A binder for this site on the CRAL-TRIO domain-containing protein of Coccolithovirus faces a problem of mixed chemistry. The surface is largely helical, and its exposed hydrocarbon side chains lie close to basic and polar ones. Covering the former is generally favorable, whereas taking water from the latter carries a cost unless new partners are supplied.

Target sequence: MVTGTTNDMLEYNRFMDTAPNKKLGQQRYEKYLSWRNKHFPLSTTHPYFGNGMPEFIVFSSIIDTPGVRNAFFFSARMDRYEFTPEQYTLAIANCIQTNMSRDSTDSVNIYVDIRQKVGWPNVKVLQMLHILKHIAATITHFYPGRLNKLYVFSTPSFAQAIWSLIRPVLDPIVASKVKLISGYSNEAQPLPGALKKVMSDALIKEMVDIRNALM

Starting sequence of the 94-residue minibinder: GRRELAREARRQLEAAEREWERLRGLPSPNNDEAAAVLALMRELAEEMERYAGRNSAEARDRFATYLSVFRLAHRQILELFPEIQRDARRAARS

Predicted starting complex, target first:
């Protein structure tokens, strides 16, 4: 048995199946293993969800499509002045690792709620752009095949124009999975009806309940 | 260097804001987009100024990212202004 100490065959295949060629896939996998060994498990003094960093991404237990997980991303809880790009990146990576087994072929839909909430940092998405750039690169290079779709809601009517300006600085694989859903930015207003096209009623209810409970 | 690029971005921003003051009252479906692109340009210029004199690799990368988006936004605002003027001329003839 060559490597029978972990469930890494499925993980290895994600790298090999998504890379342009076999050599690059192998190189990315080895780089990922080195990076993972260096940083994980996270130190008890490192900020991450549950250890000093506000939870801004939450995995749902609801499965609407076999093989596709769901997660809620509350962007207004991020604060570029509190944590570094590396700290946010490691927190996201830790979240993926704790919610998606290495021996799983599951992917995840991420539902990004950009609406502000009283009491949250409410840093504008543009002010987070550098951190989002690093997160997108990490997902592409260390978690290939994990992201299915990324839905950003509730975006203003001009959001497509703004997105076209931002898209070129983000990793193209992650950027290609972004879908914008127009709606109201004020949390007192209804969620956009178009969300029902991509989320079950149960999933929407869970997201709303979680959002309302987050301080 | 980066300080001169930030000053140039500030000049371009302020020129665009002056033109917007002349155009913002005109009837056009493009007004909301123009206002949003200008607000973006202002935030980018401020971020560029914040990082222009910082010597870390992170500060240089942040600056380069903001400059890249600023240039695209500036190009877009320069395309939007003539469209707003054309929209207003059409509305005046109705």
């Amino acid at each position: 048995m060559v490597t029978g100490t972990t469930n890494d065959m499925l993980e290895y295949n994600r790298f090999m199946d998504t890379a342009p060629n076999k050599k690059l896939g192998q190189q990315r996998y080895e780089k990922y293993l080195s990076w993972r060994n260096k940083h994980f498990p996270l130190s008890t003094t490192h900020p991450y969800f549950g250890n000093g960093m506000p939870e801004f991404i939450v995995f749902s237990s609801i499965i609407d499509t076999p093989g596709v997980r769901n997660a809620f991303f509350f962007s207004a809880r991020m604060d570029r002045y509190e944590f570094t790009p590396e700290q946010y990146t490691l927190a996201i990576a830790n979240c993926i690792q704790t919610n998606m087994s290495r021996d799983s072929t599951d992917s995840v839909n991420i539902y990004v709620d950009i609406r502000q909430k009283v009491g949250w940092p409410n840093v504008k998405v543009l002010q987070m752009l550098h951190i989002l750039k690093h997160i997108a690169a990490t997902i592409t290079h260390f978690y290939p095949g994990r992201l299915n779709k990324l839905y950003v809601f509730s975006t203003p009517s001009f959001a497509q124009a703004i997105w076209s300006l931002i898209r070129p600085v983000l990793d193209p694989i992650v950027a290609s999975k972004v879908k914008l859903i127009s709606g109201y930015s004020n949390e007192a207003q209804p969620l956009p009806g178009a969300l029902k096209k991509v989320m079950s009623d149960a999933l929407i209810k869970e997201m709303v309940d979680i959002r309302n409970a987050l301080m | 260097g980066r300080r001169e690029l930030a000053r140039e971005a500030r000049r371009q921003l302020e020129a665009a804001e002056r033109e917007w003051e002349r155009l913002r009252g005109l009837p056009s479906p493009n007004n909301d987009e123009a206002a949003a692109v200008l607000a973006l340009m202002r935030e980018l210029a401020e971020e560029m100024e914040r990082y222009a004199g910082r010597n870390s690799a992170e500060a240089r990368d942040r600056f380069a990212t903001y400059l890249s988006v600023f240039r695209l936004a500036h190009r877009q605002i320069l395309e939007l202004f003539p469209e707003i003027q054309r929209d207003a001329r059409r509305a005046a003839r109705s």

The binder presents its second and third helices to a nonpolar patch that includes target Leu126, Phe158, Leu165 and Val169, and to target Arg80, His130 and Lys133 beside it. All structures are computed, as is every judgment of whether a replacement strengthens, weakens or preserves binding; none is measured. Each mutant is compared with the parent sequence, meaning the best design up to that point.

## Mutant 1: Asp61His

Asp61His is expected to weaken binding greatly. In the parent sequence, Asp61 on helix 3 forms a salt bridge with target Lys133 and a hydrogen bond with target His130. Histidine is bulkier and lacks the negative charge, so loss of the ion pair is a plausible cause, although the mutant cannot be placed reliably on the target. Asp61 stays.

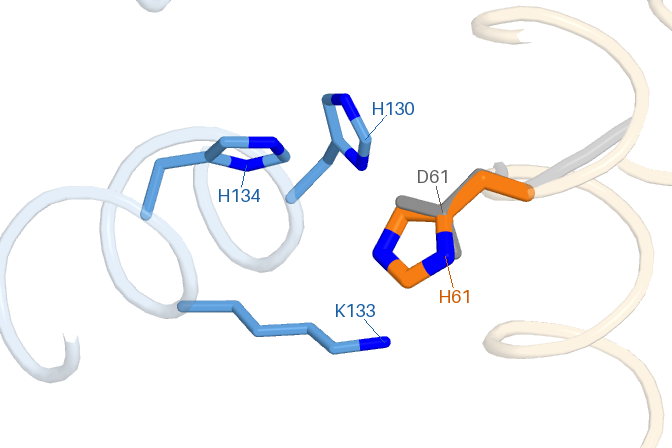
Asp61His laid onto the parent pose near target His130, Lys133 and His134, with the old side chain gray, the new one orange and target residues blue. Dashes in these pictures mark polar contacts in a single prediction; only those that persist from model to model count as bonds in the text.

## Mutant 2: Asp32Glu + Glu47Asp

The predicted consequence of Asp32Glu + Glu47Asp is strengthened binding. Both replacements lie on helix 2 and alter reach while conserving charge. The longer Glu32 grazes target Ser157 as well as Phe158, and the shorter Asp47 keeps the salt bridge to target Arg80. Meanwhile, binder Glu43 and Leu44 cease to pack against target Leu126. These contacts do not readily explain the gain, and neither replacement can be credited alone. Both are carried forward.

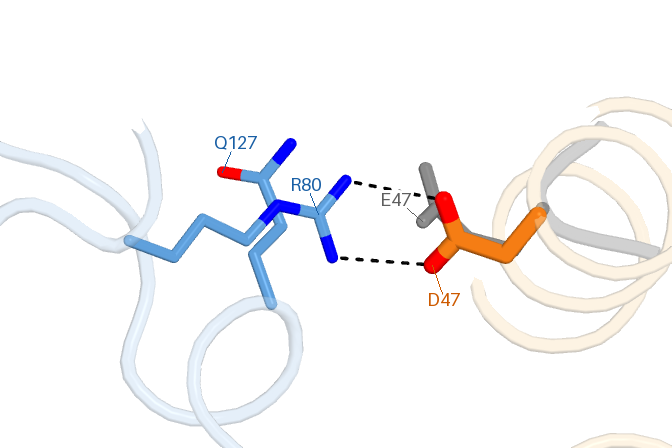
Glu47Asp with target Arg80 and Gln127.

## Mutant 3: Asp47Lys + Glu58Asp

The model suggests that Asp47Lys + Glu58Asp leaves affinity for the target far lower than before. In the parent sequence, Asp47 pairs with target Arg80, and Glu58 on helix 3 rests against target Pro85. No dependable complex emerges for the mutant. Lysine probably turns attraction to the arginine into repulsion, though shortening residue 58 may also contribute. Neither replacement is kept.

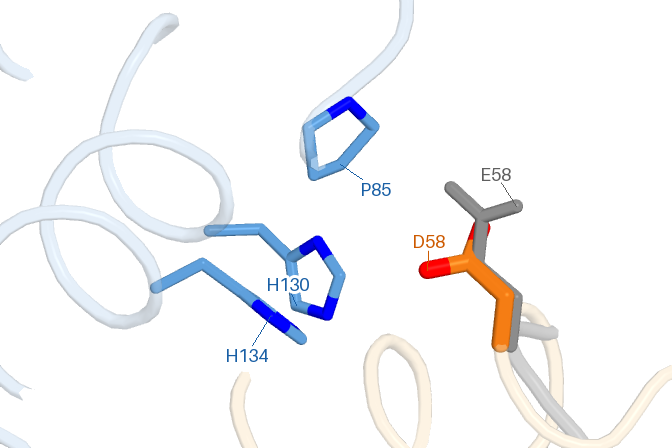
Glu58Asp laid onto the parent pose, with target Pro85, His130 and His134.

## Mutant 4: Glu33Thr

Against the parent sequence, Glu33Thr has a large advantage in predicted binding. Glu33 on helix 2 lies against target Ala161, whereas threonine packs against target Phe158. A compact, uncharged residue may fit this nonpolar surface without the cost of desolvating a carboxylate. Thr33 joins the parent sequence.

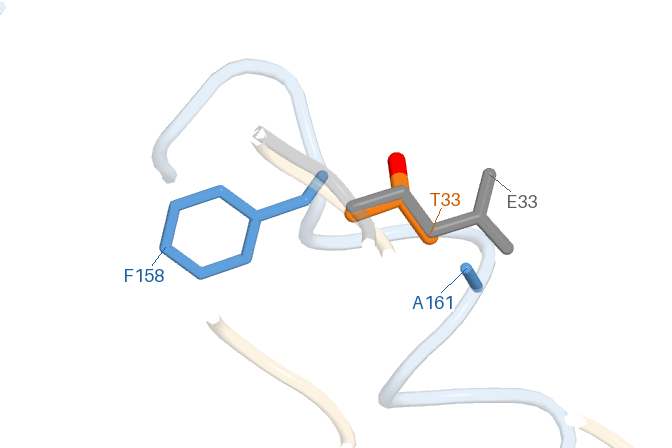
Glu33Thr with target Phe158 and Ala161.

## Mutant 5: Ala73Ser

Ala73Ser is expected to leave binding about as it is. Either residue at this helix 3 position only brushes target Leu165, so the added hydroxyl presumably has little to gain or disturb. Alanine is retained.

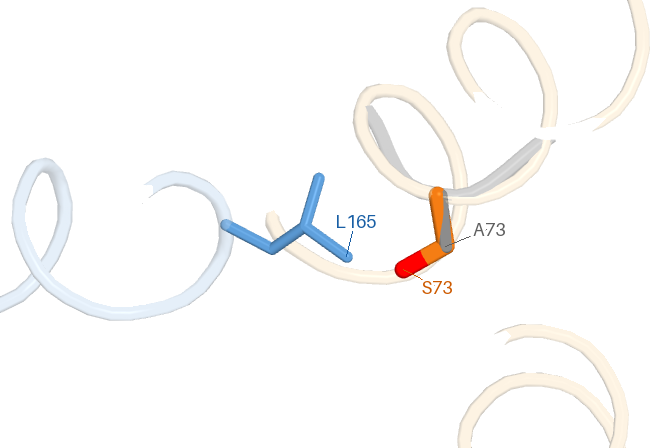
Ala73Ser with target Leu165.

## Mutant 6: Glu32Pro

The computed consequence of Glu32Pro is essentially preserved binding. In the current parent sequence, Glu32 hydrogen-bonds to Ser157 in a target loop, while proline makes only glancing contact with target Phe158. The bond thus appears dispensable, perhaps because water serves as an equally good partner. Glu32 remains.

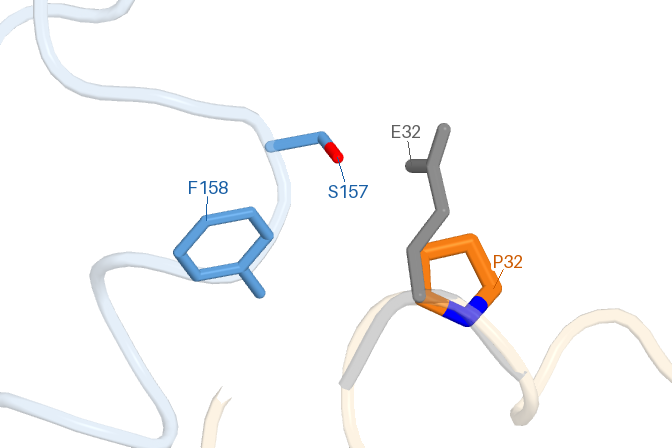
Glu32Pro with target Ser157 and Phe158.

## Mutant 7: Leu40Lys

The model suggests that Leu40Lys leaves affinity much lower than before. Leu40 on helix 2 lightly touches target Leu126, Ile162 and Leu165, and the mutant has no well-defined bound arrangement. The likely difficulty is placing a charge among hydrocarbon side chains, which can be costly even where the original packing is loose. Leucine is kept.

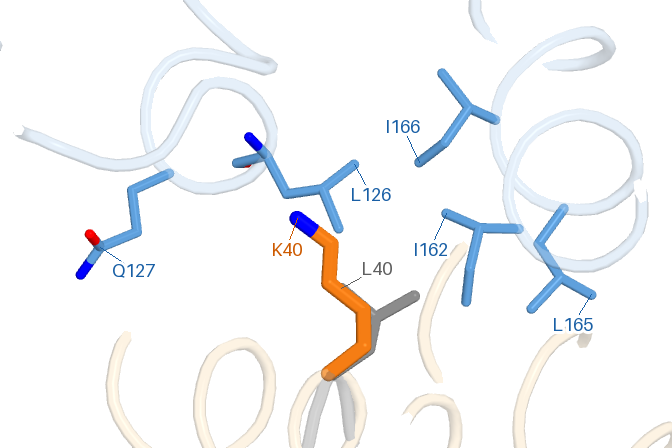
Leu40Lys laid onto the parent pose among target Leu126, Gln127, Ile162, Leu165 and Ile166.

## Mutant 8: Ala92Arg

Ala92Arg and the parent sequence roughly tie in predicted binding. Neither side chain, near the end of helix 3, makes lasting contact with the target, which probably explains why the added size and charge are tolerated. The replacement is not adopted.

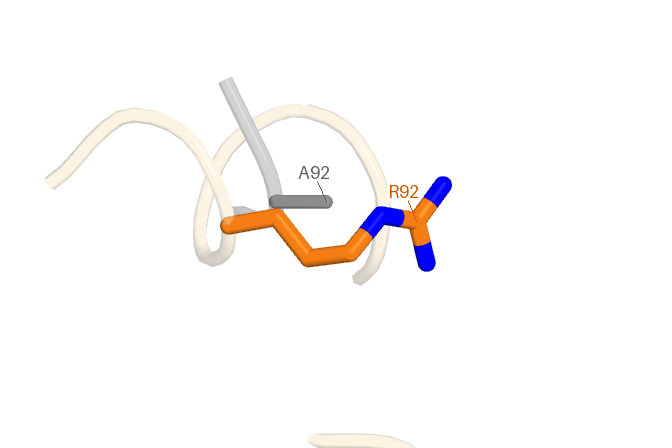
Ala92Arg, with no target residue close enough to be drawn.

## Mutant 9: Leu40Ile + Arg62Ser

Leu40Ile + Arg62Ser is expected to weaken binding. Ile40 packs more closely than leucine against target Leu126, Ile162 and Leu165. On helix 3, Ser62 removes a positive charge near target Arg80 but gives up most of the packing against target His130.

Other contacts shift too. Among the gains is a hydrogen bond from binder Gln76 to the backbone of target Ala161, while binder Val37, Glu43 and Asp61 lose interactions with target Leu165, Gln127 and His130, respectively. Closer local packing evidently does not ensure a better interface, but the decline cannot be assigned to either replacement. Both are dropped.

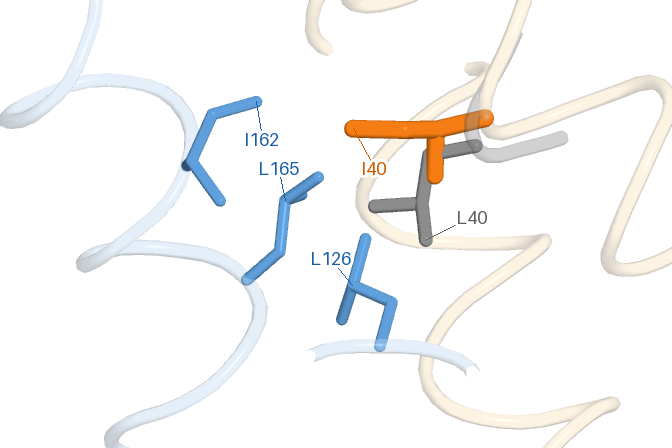
Leu40Ile with target Leu126, Ile162 and Leu165.

## Mutant 10: Tyr66Ser

The modelled consequence of Tyr66Ser is stronger binding. Tyr66 on helix 3 packs against target His130, whereas serine hydrogen-bonds to it. Binder Ala36 and Leu40 gain packing against target Ile162 and Leu165, respectively, and binder Glu43 gains a salt bridge to target Arg80. In exchange, binder Asp61 loses its hydrogen bond to target His130, and binder Leu72 its packing against target Leu165. Removing the ring may let helix 2 settle more favorably while a small hydroxyl satisfies the histidine. Ser66 is carried forward.

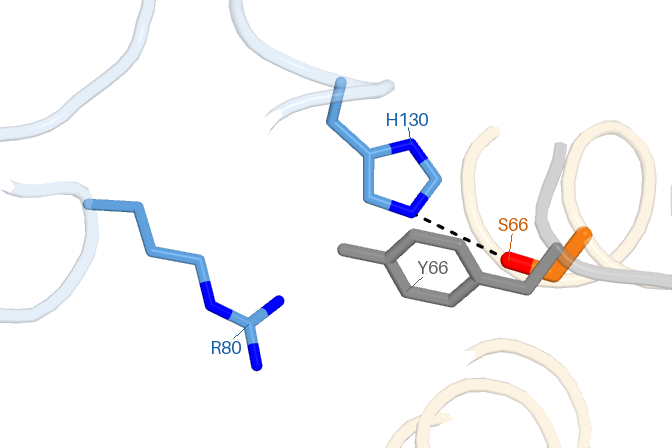
Tyr66Ser with target Arg80 and His130.

## Mutant 11: Val37Ile

The model suggests that Val37Ile leaves affinity about where it was. Both branched side chains reach target Leu165 from helix 2, although in the mutant binder Gln76 no longer packs against that leucine. The extra carbon seems to be accommodated without net benefit, and valine stays.

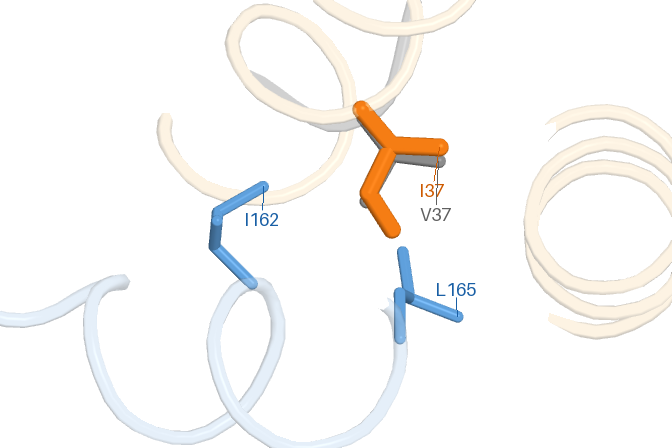
Val37Ile with target Ile162 and Leu165.

## Mutant 12: Leu40Arg + Leu44Lys

Between Leu40Arg + Leu44Lys and the parent sequence, predicted binding heavily favors the parent. There, Leu40 packs against target Leu126 and Leu165, while Leu44, a helical turn away, grazes target Leu129. The mutant yields no trustworthy pose. Two cations probably suit this nonpolar surface poorly, in keeping with Leu40Lys, but the share due to position 44 is unresolved. Both leucines are retained.

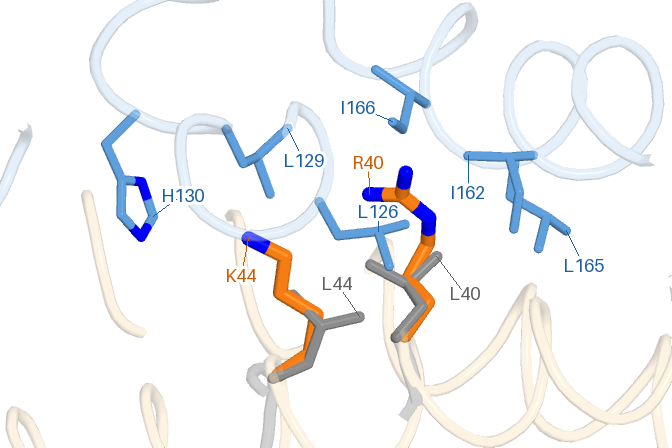
Leu40Arg + Leu44Lys laid onto the parent pose, with target residues including Leu126, Leu129, His130 and Leu165.

## Mutant 13: Arg62Tyr

Arg62Tyr is expected to leave binding largely unchanged. Arg62 lies against target Pro85 and His130, and tyrosine maintains only the histidine contact. This suggests that the positive charge is unnecessary and that another large side chain can cover the histidine adequately. Arginine remains in place.

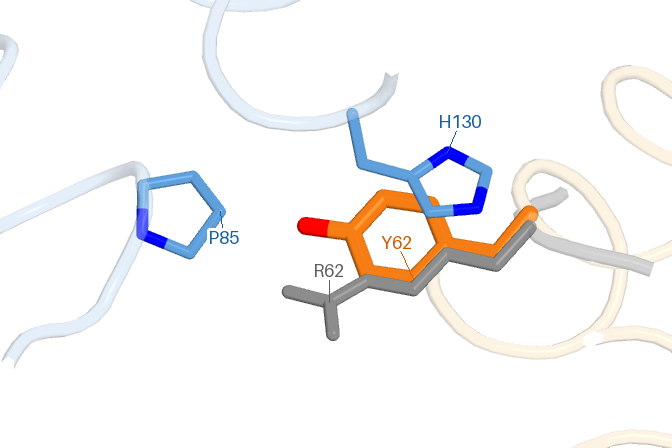
Arg62Tyr with target Pro85 and His130.

## Mutant 14: Thr33Ile

The predicted consequence of Thr33Ile is weakened binding. Thr33 now only skims target Phe158 and Ala161, while isoleucine packs against the phenylalanine, so the contacts alone do not explain the loss. Since threonine also outperforms glutamate, the position may favor a small, uncharged but somewhat polar residue. Threonine is kept.

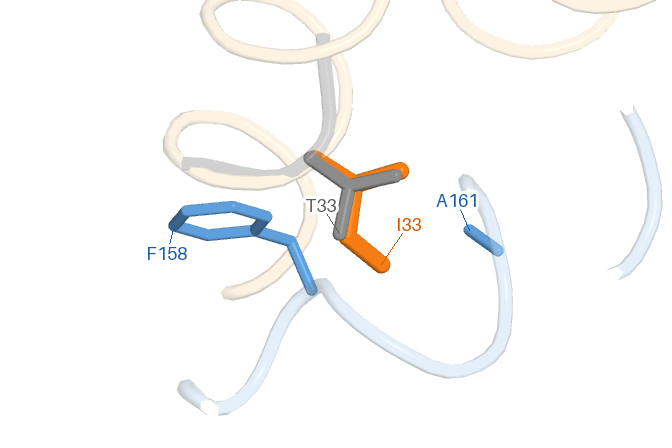
Thr33Ile with target Phe158 and Ala161.

## Mutant 15: Glu83Leu

The model suggests that Glu83Leu leaves affinity much as before. This helix 3 position has no persistent target contact with either residue, so its chemistry probably matters little to the interface. The parent sequence is unchanged.

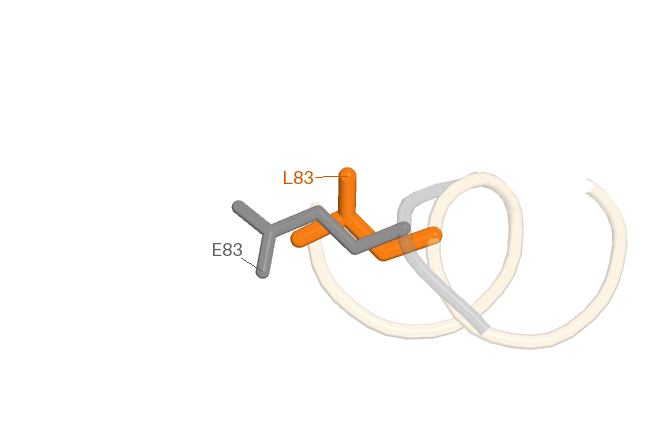
Glu83Leu, with no target residue near enough to be shown.

## Mutant 16: Asp47Val + Arg62Lys

Against the parent sequence, Asp47Val + Arg62Lys is at a large disadvantage in computed binding. Asp47 forms a salt bridge with target Arg80 and a hydrogen bond with target His130; valine makes neither and scarcely reaches the histidine. Lys62 keeps the packing against target His130 but not Pro85, and binder Leu40 loses its packing against target Leu126. Loss of the carboxylate is the likeliest cause, consistent with mutant 3, although neither mutant isolates position 47. The pair is not kept.

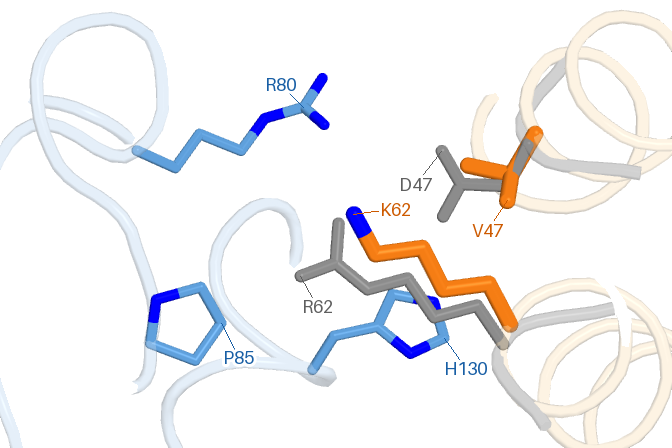
Asp47Val + Arg62Lys with target Arg80, Pro85 and His130.

## The resulting interface

The best design overall is mutant 10, which carries Asp32Glu + Glu33Thr + Glu47Asp + Tyr66Ser and is predicted to bind far better than the starting sequence.

Its sequence: GRRELAREARRQLEAAEREWERLRGLPSPNNETAAAVLALMRELAEDMERYAGRNSAEARDRFATSLSVFRLAHRQILELFPEIQRDARRAARS

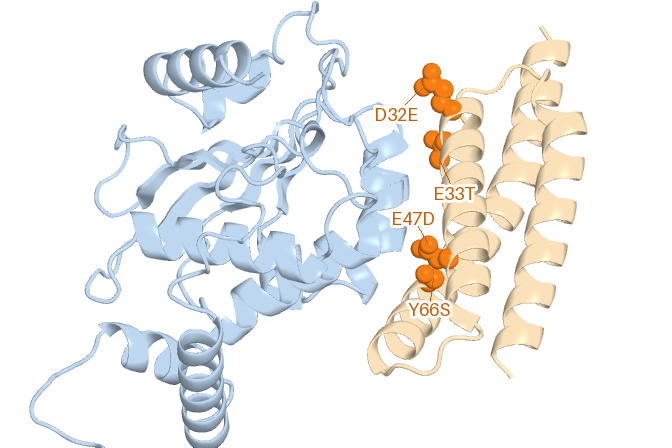
The whole final complex, with the target pale blue, the binder pale orange and side chains that differ from the start as orange spheres.

The predictions favor a binder that matches each part of the site separately. Nonpolar side chains at binder positions 36, 37, 40, 69 and 72 cover the patch around target Leu126, Phe158, Leu165 and Val169. Carboxylates meet the basic residues, with binder Glu43 and Asp47 paired to target Arg80 and binder Asp61 to target Lys133. Small hydroxyl-bearing residues do best among those tried at binder position 33, near target Phe158, and position 66, facing target His130. Binder position 62 accepts either arginine or tyrosine, and positions 32, 37, 73, 83 and 92 tolerate the single replacements examined.

The same predictions argue against a positive charge at binder position 40, glutamate or isoleucine at 33, tyrosine at 66, and removal of the acid at 61 or, on the evidence of paired replacements, at 47.